Designing a nanobody against a cyclase

Target, Cyclase: MFTLQIEHGIKDFGMWKSAYDADPLGREASGVRAERVFRPVGEEHYVVLDLDFATQAEAEQFLGRLKAQVWSAPSVSPALAGGPKTRIVEQLIASRQSQ

Starting nanobody, numbered sequentially along the chain: QVQLVESGGGSVQAGGSLRLSCAASGQTLSSYVNGWFRQAPGKEREGVAALFYGYGRTYYADSVKGRFTVSLDNAKNTVYLQMNSLKPEDTALYYCAAMSLSGLIGGGEDSDDYWGQGTQVTVSA

Here is the predicted structure of the unmutated complex.
């Protein structure tokens, strides 16, 4: 299990949610198996998003498409204020609950 | 660069209608996400409506859904907000914005987003 972690500022949650629901890249067709959307406590103009993938390659490919087709920036530097921050993480510990 | 000029604000009694206009010079508005925001005294700015022209989608806040309509006239390079059945709660300073998708979801103001100066809407009981 690999998770693409994304966080960034937003102008308005409703407008962000509408853009997210438009699903311009096709999340399911791109291999997204689960999604979680969070707000940092007390931060109404910020979102934290987890997208789960079976493989690292799928996560990397989807991230590349986000950067090229949705975020419109050649790069989003972590040093730039307000730009998206991303990370791809591998799950090391699984739940002991019945599958 | 895009310059946005808002008009159509004013005072109206509850139940009335107003149409806000946002005329653009420079770039065509159909290349942007065209949004309307409002800010009432003592409240944070909130999104009211948006037109995602490239995706064929519109957004409306729950508080205005069914009463407000956003549209774009490409020939006039102008976006409109038709506001019907106005309520005192709709009293606010209304702003139009031409936003890139990255600007919309990337947060804050960057060089790819353009904002009008605002137009006041006052709805009396």
């Amino acid at each position: 299990m690999f998770t693409l972690q994304i966080e960034h500022g937003i102008k308005d949650f409703g407008m962000w949610k509408s853009a997210y629901d438009a699903d311009p890249l096709g999340r399911e067709a791109s291999g997204v198996r689960a999604e979680r959307v969070f707000r940092p406590v007390g931060e109404e103009h910020y979102v934290v998003l987890d997208l789960d993938f079976a493989t690292q390659a799928e996560a990397e490919q989807f991230l590349g498409r986000l950067k090229a087709q949705v975020w419109s920036a050649p790069s989003v530097s972590p040093a730039l204020a307000g730009g998206p921050k991303t990370r791809i993480v591998e799950q090391l510990i699984a739940s002991r609950q019945s599958q | 660069q895009v310059q946005l000029v808002e008009s159509g604000g004013g005072s109206v009694q509850a139940g009335g209608s107003l149409r806000l206009s946002c005329a653009a010079s420079g770039q065509t508005l159909s290349s942007y996400v065209n949004g309307w925001f409002r800010q009432a005294p003592g409240k944070e700015r909130e999104g009211v409506a948006a037109l995602f022209y490239g995706y064929g989608r519109t957004y409306y806040a729950d508080s205005v859904k069914g009463r407000f309509t956003v549209s774009l006239d490409n020939a006039k390079n102008t976006v409109y907000l038709q506001m019907n059945s106005l309520k005192p709660e709709d009293t606010a300073l209304y702003y139009c914005a031409a936003m890139s998708l990255s600007g919309l979801i990337g947060g804050g103001e960057d060089s790819d987003d353009y904002w009008g100066q605002g137009t006041q809407v006052t709805v009396s009981a």

All structures and binding outcomes here are computed predictions, not measurements.

Step 1 changes Gly103 to Tyr in the binder's CDR3, where the glycine makes a backbone hydrogen bond to target Lys11. If this substitution were made, would binding suffer relative to the baseline, the best design so far?

Prediction: Yes, binding would suffer. The variant has no reliable pose, perhaps because a large ring cannot fit where the loop runs close to the target. Glycine stays.

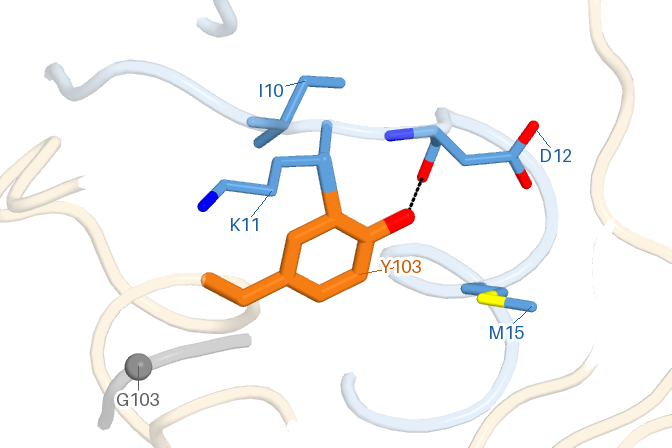
Gly103 to Tyr near target Ile10, Lys11, Asp12 and Met15, with the old side chain gray, the new one orange and target residues blue. The close-ups each come from a single predicted structure, whose polar contacts are dashed; the text goes by what most predictions agree on, which may be fewer bonds.

Step 2 changes CDR3 Asp113, which forms a salt bridge with target Lys11, to Tyr. Does this improve binding, or is it a liability?

Prediction: It is a liability. Its placement on the target is uncertain, but tyrosine lacks the negative charge that pairs with lysine, a likely reason to keep aspartate.

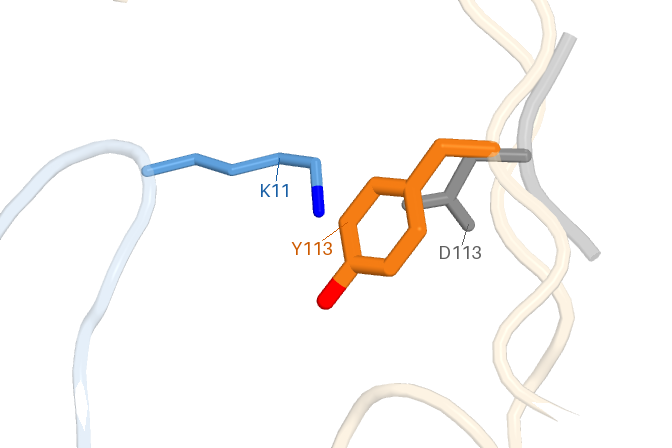
Asp113 to Tyr, laid onto the earlier design's pose, beside target Lys11.

Step 3 changes CDR3 Gly108, which only grazes target Lys11, to Ser. Relative to the baseline, is this variant a tighter or a looser binder?

Prediction: Neither; affinity is about the same. Serine also just grazes that lysine, and binder Arg57 picks up target Asp21. A small side chain seems to matter little here, and the baseline stands.

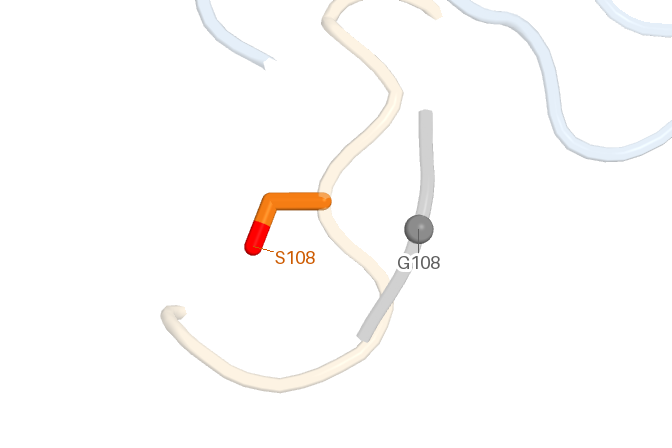
Gly108 to Ser, with no target residue close enough to be drawn.

Step 4 changes CDR3 Ile105 to Leu. Isoleucine rests against target Trp16, Val70 and Trp71 and makes a backbone hydrogen bond to target His8. Does the substitution help, hurt or leave binding unchanged?

Prediction: It helps. Leucine keeps target His8 and Val70, makes a backbone hydrogen bond to Trp71, and trades Trp16 for Ala19, Tyr20 and Pro24. Branching farther from the backbone probably lets it fit this hydrophobic patch better. Binder Glu44 and Arg57 also gain contacts, with target His45 and Asp21 respectively. This becomes the baseline.

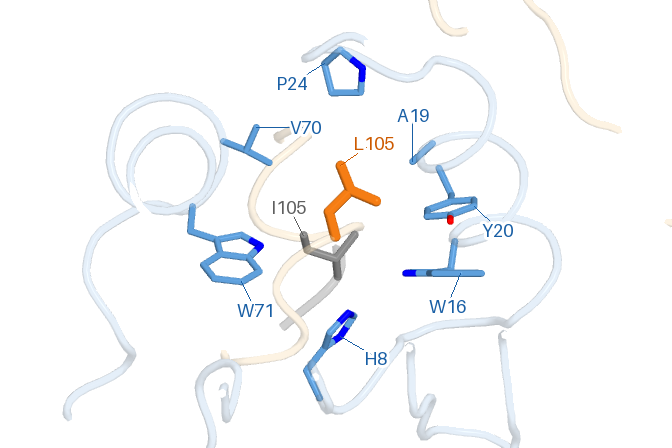
Ile105 to Leu among target His8, Trp16, Ala19, Tyr20, Pro24, Val70 and Trp71.

Step 5 changes CDR2 Tyr55, now lying against target Ala22, to Val. True or false: this would favor binding.

Prediction: False; binding would be essentially unaffected. Valine hardly reaches that alanine, and binder Glu44 loses its hydrogen bond to target His45, so neither contact seems to contribute much. The baseline keeps tyrosine.

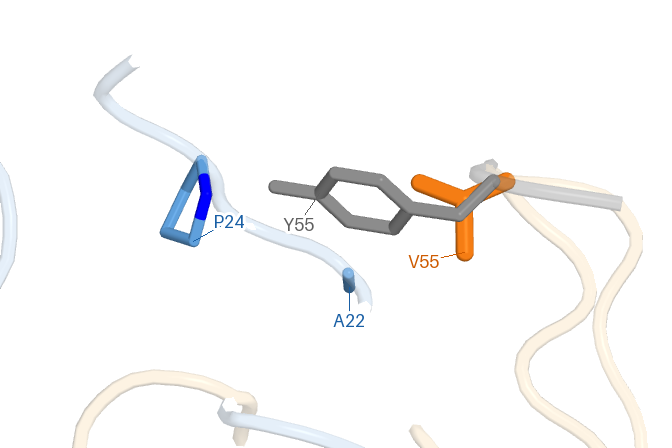
Tyr55 to Val near target Ala22 and Pro24.

Step 6 changes CDR3 Leu104, which sits against Ala19 in a target helix, to Phe. Would binding suffer?

Prediction: Yes, severely. No dependable pose emerges. Both residues are hydrophobic, so the trouble is probably shape, with a rigid ring too bulky for the space beside the helix. Leucine stays.

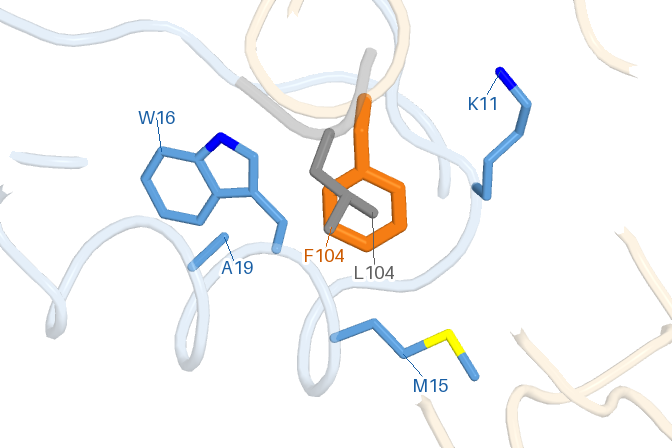
Leu104 to Phe near target Lys11, Met15, Trp16 and Ala19.

Step 7 changes CDR2 Phe52, whose ring covers target Ser18 and Ala19, to Thr. Is this an improvement or a liability?

Prediction: Neither; it is about neutral. The pose shifts, and threonine hydrogen-bonds to target Ser18 and touches Ala22. Binder Val33 gains target Met15 and Ala19, binder Phe37 moves from target Lys11 to Asp12, and binder Glu44 leaves target His45. Gains and losses apparently cancel, and the baseline stands.

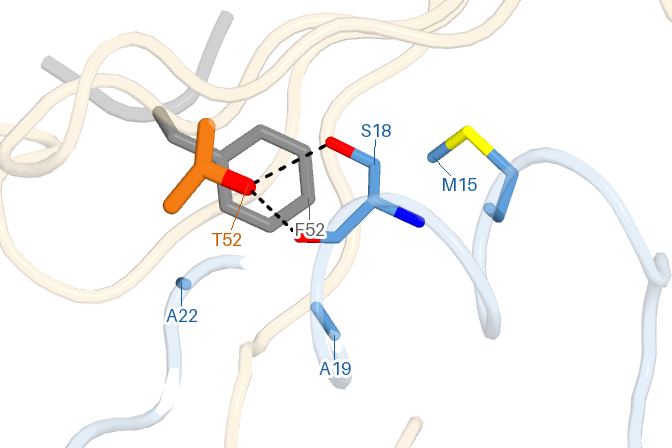
Phe52 to Thr beside target Met15, Ser18, Ala19 and Ala22.

Step 8 changes the same Phe52 to Tyr, together with Gly106 to Val in CDR3. The glycine skims target His8, Gly9, Trp71, Gly83 and Pro84. Is this variant tighter or looser than the baseline?

Prediction: Looser. Tyrosine keeps the ring's contacts and hydrogen-bonds to the backbone of target Met15. Valine meets target Trp71 and Pro84 and makes a backbone hydrogen bond to His8. Binder Leu105 switches a backbone hydrogen bond from target Trp71 to Trp16. These contacts do not explain the decline, and neither substitution can be blamed alone. Both are dropped.

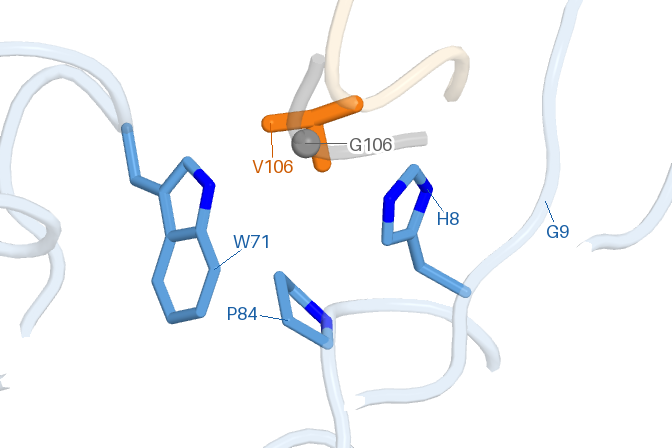
Gly106 to Val near target His8, Gly9, Trp71 and Pro84.

Step 9 changes Leu101 to Met and Glu109 to Asp, both in CDR3. The leucine contacts target Ala19 and Pro24, while the glutamate brushes target Ser75. How would you rate the pair: helpful, harmful or neutral?

Prediction: Helpful. Methionine keeps the same partners, Asp109 forms a backbone-to-backbone hydrogen bond with target Ser75, and binder Ser102 bonds to the backbone of target Val70. A flexible hydrophobic side chain and a shorter acid may let the loop settle closer, though their contributions cannot be separated. Both enter the baseline.

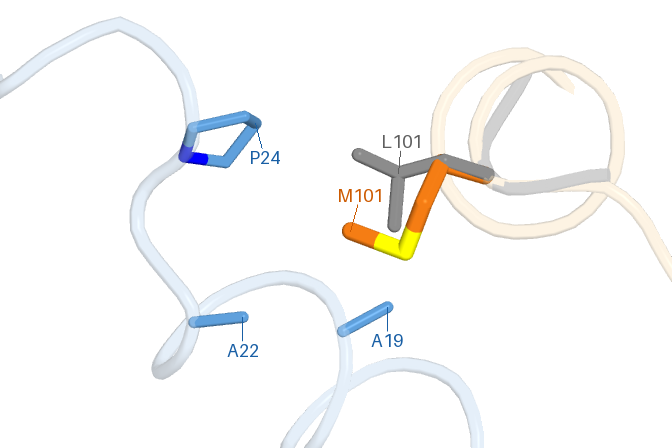
Leu101 to Met beside target Ala19, Ala22 and Pro24.

Step 10 changes Met99 to Val and Asp113 to Ile in CDR3. Both original residues hold target Lys11, by packing and by a salt bridge respectively. True or false: the pair would favor binding.

Prediction: False; it would strongly disfavor binding. The complex cannot be placed with confidence. Losing the charge is a plausible cause, as in step 2, and the shorter valine may add to it. Neither is kept.

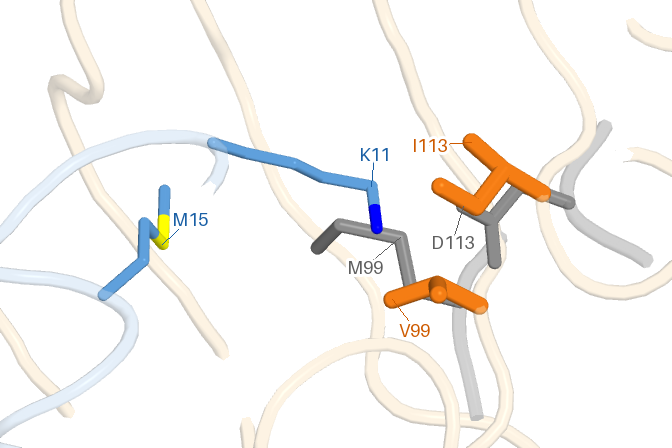
Met99 to Val and Asp113 to Ile, laid onto the earlier design's pose, near target Lys11 and Met15.

Step 11 changes Gly106 to His and Asp112 to Trp in CDR3. The glycine lightly touches target His8, Trp71, Val76 and Gly82 through Pro84, and the aspartate hydrogen-bonds to target Ser75. Would binding suffer?

Prediction: Yes, greatly. There is no trustworthy pose to inspect. Losing the aspartate's hydrogen bond could contribute, but either substitution might be responsible. The baseline stands.

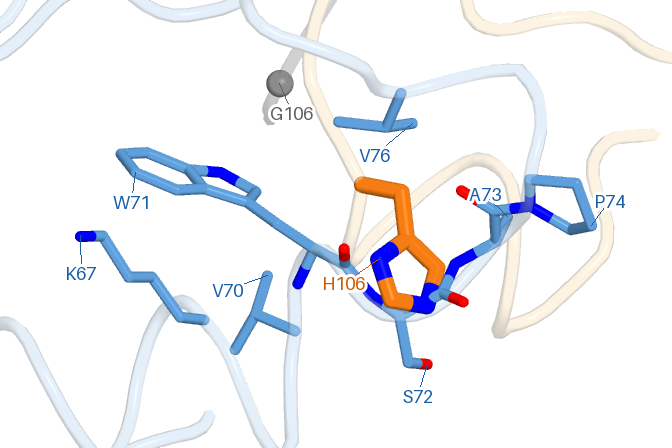
Gly106 to His, laid onto the earlier design's pose, near target Lys67, Val70, Trp71, Pro74 and Val76.

Step 12 changes Asp113, the salt-bridge partner of target Lys11, to Trp. Does this improve binding, or is it a liability?

Prediction: It is a large liability. Tryptophan lies against the lysine, but the salt bridge is gone, and binder Phe37 and Met99 lose that lysine too. Packing appears to be a poor replacement for charge here, so aspartate stays.

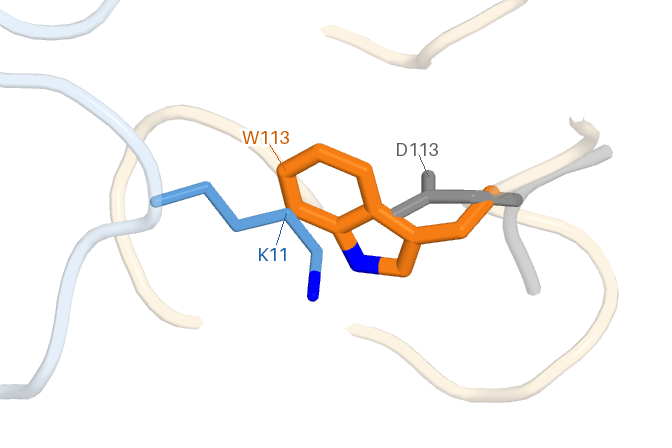
Asp113 to Trp beside target Lys11.

Step 13 changes Leu105 to Glu and Ser111 to Asn in CDR3. The leucine fills the patch at target Ala19, Tyr20, Pro24 and Val70, with backbone hydrogen bonds to His8 and Trp71; the serine grazes target Ser75. Is the variant tighter or looser?

Prediction: Much looser. Glutamate retains only the bond to target His8 and leans on Trp16, asparagine finds no lasting partner, and binder Ser102 loses its bond to target Val70. A charge in a hydrophobic patch is the likelier culprit, though it is not tested alone. Both are discarded.

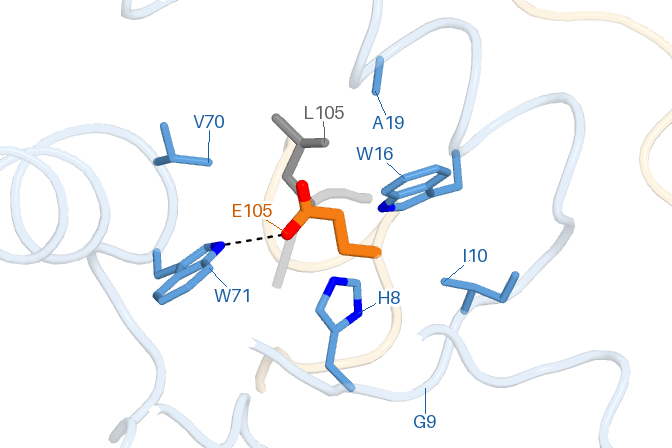
Leu105 to Glu among target His8, Trp16, Ala19, Val70 and Trp71.

Step 14 changes CDR2 Tyr59, which lies along target Gly14, Met15 and Ser18, to Phe. Does it help, hurt or make no difference?

Prediction: It hurts. Phenylalanine touches the same residues, so the contacts leave the loss unexplained. The missing hydroxyl may suit this partly polar surface, and tyrosine stays.

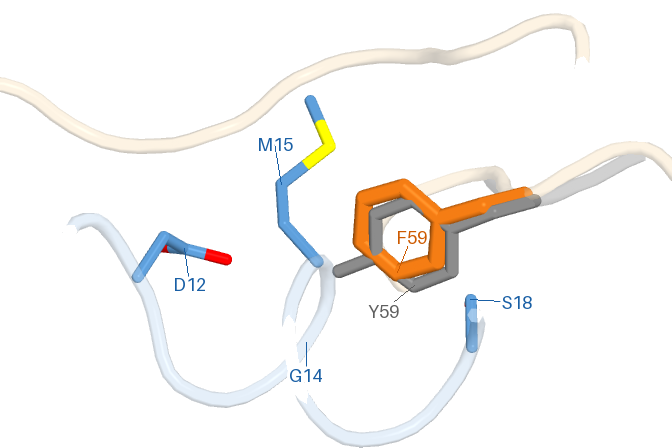
Tyr59 to Phe near target Asp12, Gly14, Met15 and Ser18.

Step 15 changes Ser102 to Arg and Gly106 to Trp in CDR3. The serine hydrogen-bonds to the backbone of target Val70, and the glycine makes only glancing contacts, including target His8 and Trp71. True or false: the pair would favor binding.

Prediction: False; binding would be roughly unchanged. Arginine bonds to the backbone of target Gln69 and touches Val70. Tryptophan reaches a hydrophobic pocket of target Ile6, Leu25, Leu49, Phe62, Leu66, Val70 and Trp71. Meanwhile binder Leu105 gives up target Val70 and Trp71 for Trp16, which may offset the new packing. Bulk can evidently fit at 106, but the baseline stands.

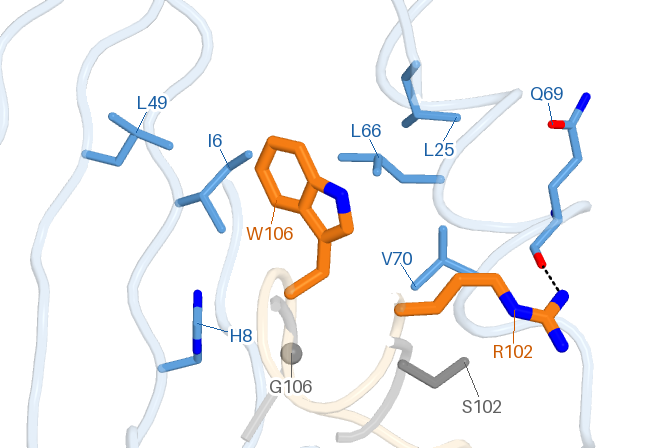
Ser102 to Arg and Gly106 to Trp among target Ile6, Leu25, Leu49, Leu66, Gln69 and Val70.

Step 16 changes Asp112 to Asn and Asp113 to Ser in CDR3, where they engage target Ser75 and Lys11 respectively. Would binding suffer?

Prediction: Yes, it would. Asparagine only brushes target Pro74, serine scarcely meets target Lys11, and binder Phe37 and Met99 lose that lysine. Even modestly sized polar replacements fall short, suggesting that at least one of these charges matters. Neither is kept.

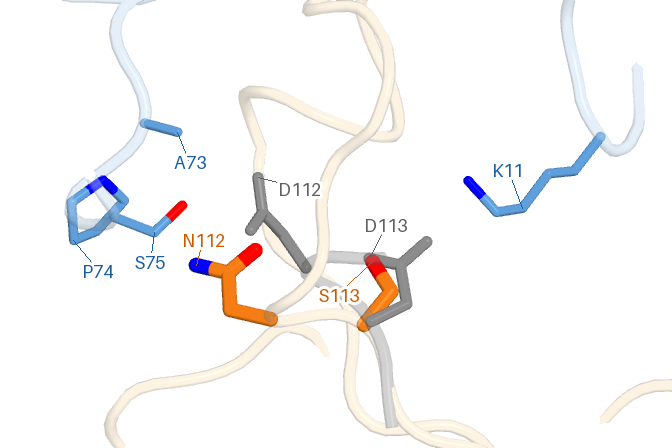
Asp112 to Asn and Asp113 to Ser near target Lys11, Ala73, Pro74 and Ser75.

The best design carries Leu101 to Met, Ile105 to Leu and Glu109 to Asp. It is predicted to bind far better than the start, with moderate confidence in the modelled interface.

Its sequence: QVQLVESGGGSVQAGGSLRLSCAASGQTLSSYVNGWFRQAPGKEREGVAALFYGYGRTYYADSVKGRFTVSLDNAKNTVYLQMNSLKPEDTALYYCAAMSMSGLLGGGDDSDDYWGQGTQVTVSA

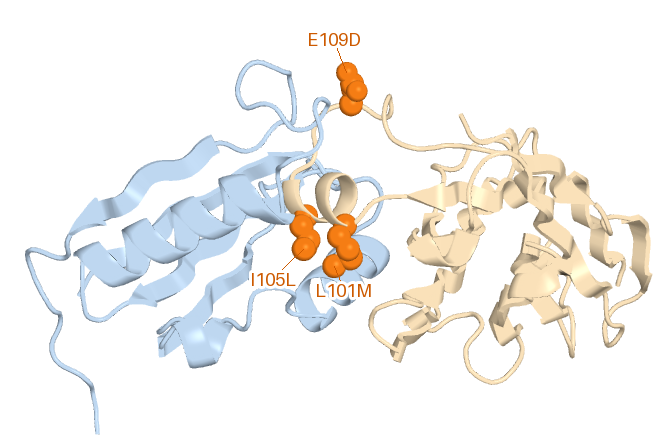
The whole final complex, with the target pale blue, the binder pale orange and side chains that differ from the start as orange spheres.

The predictions favor a binder that surrounds target Lys11 with acids, Asp113 and Asp110, backed by packing from Phe37, Met99 and Trp115. Every variant that replaces Asp113 fares worse. The target surface around Ala19, Tyr20, Pro24 and Val70 calls for flexible hydrophobic side chains, with leucine at binder 104 and 105 and methionine at 101. Target Ser75 takes hydrogen bonds from binder Asp112 and the backbone of Asp109, although Met101 and Asp109 are supported only as a pair. Along the helix at target Met15, binder Tyr59 is preferred to phenylalanine.

Binder positions 52, 55 and 108 tolerate the single substitutions tried. The predictions argue against aromatic rings at 103 and 104, against removing the charge at 113, and probably against a charge at 105. Extra contacts alone do not guarantee better predicted binding.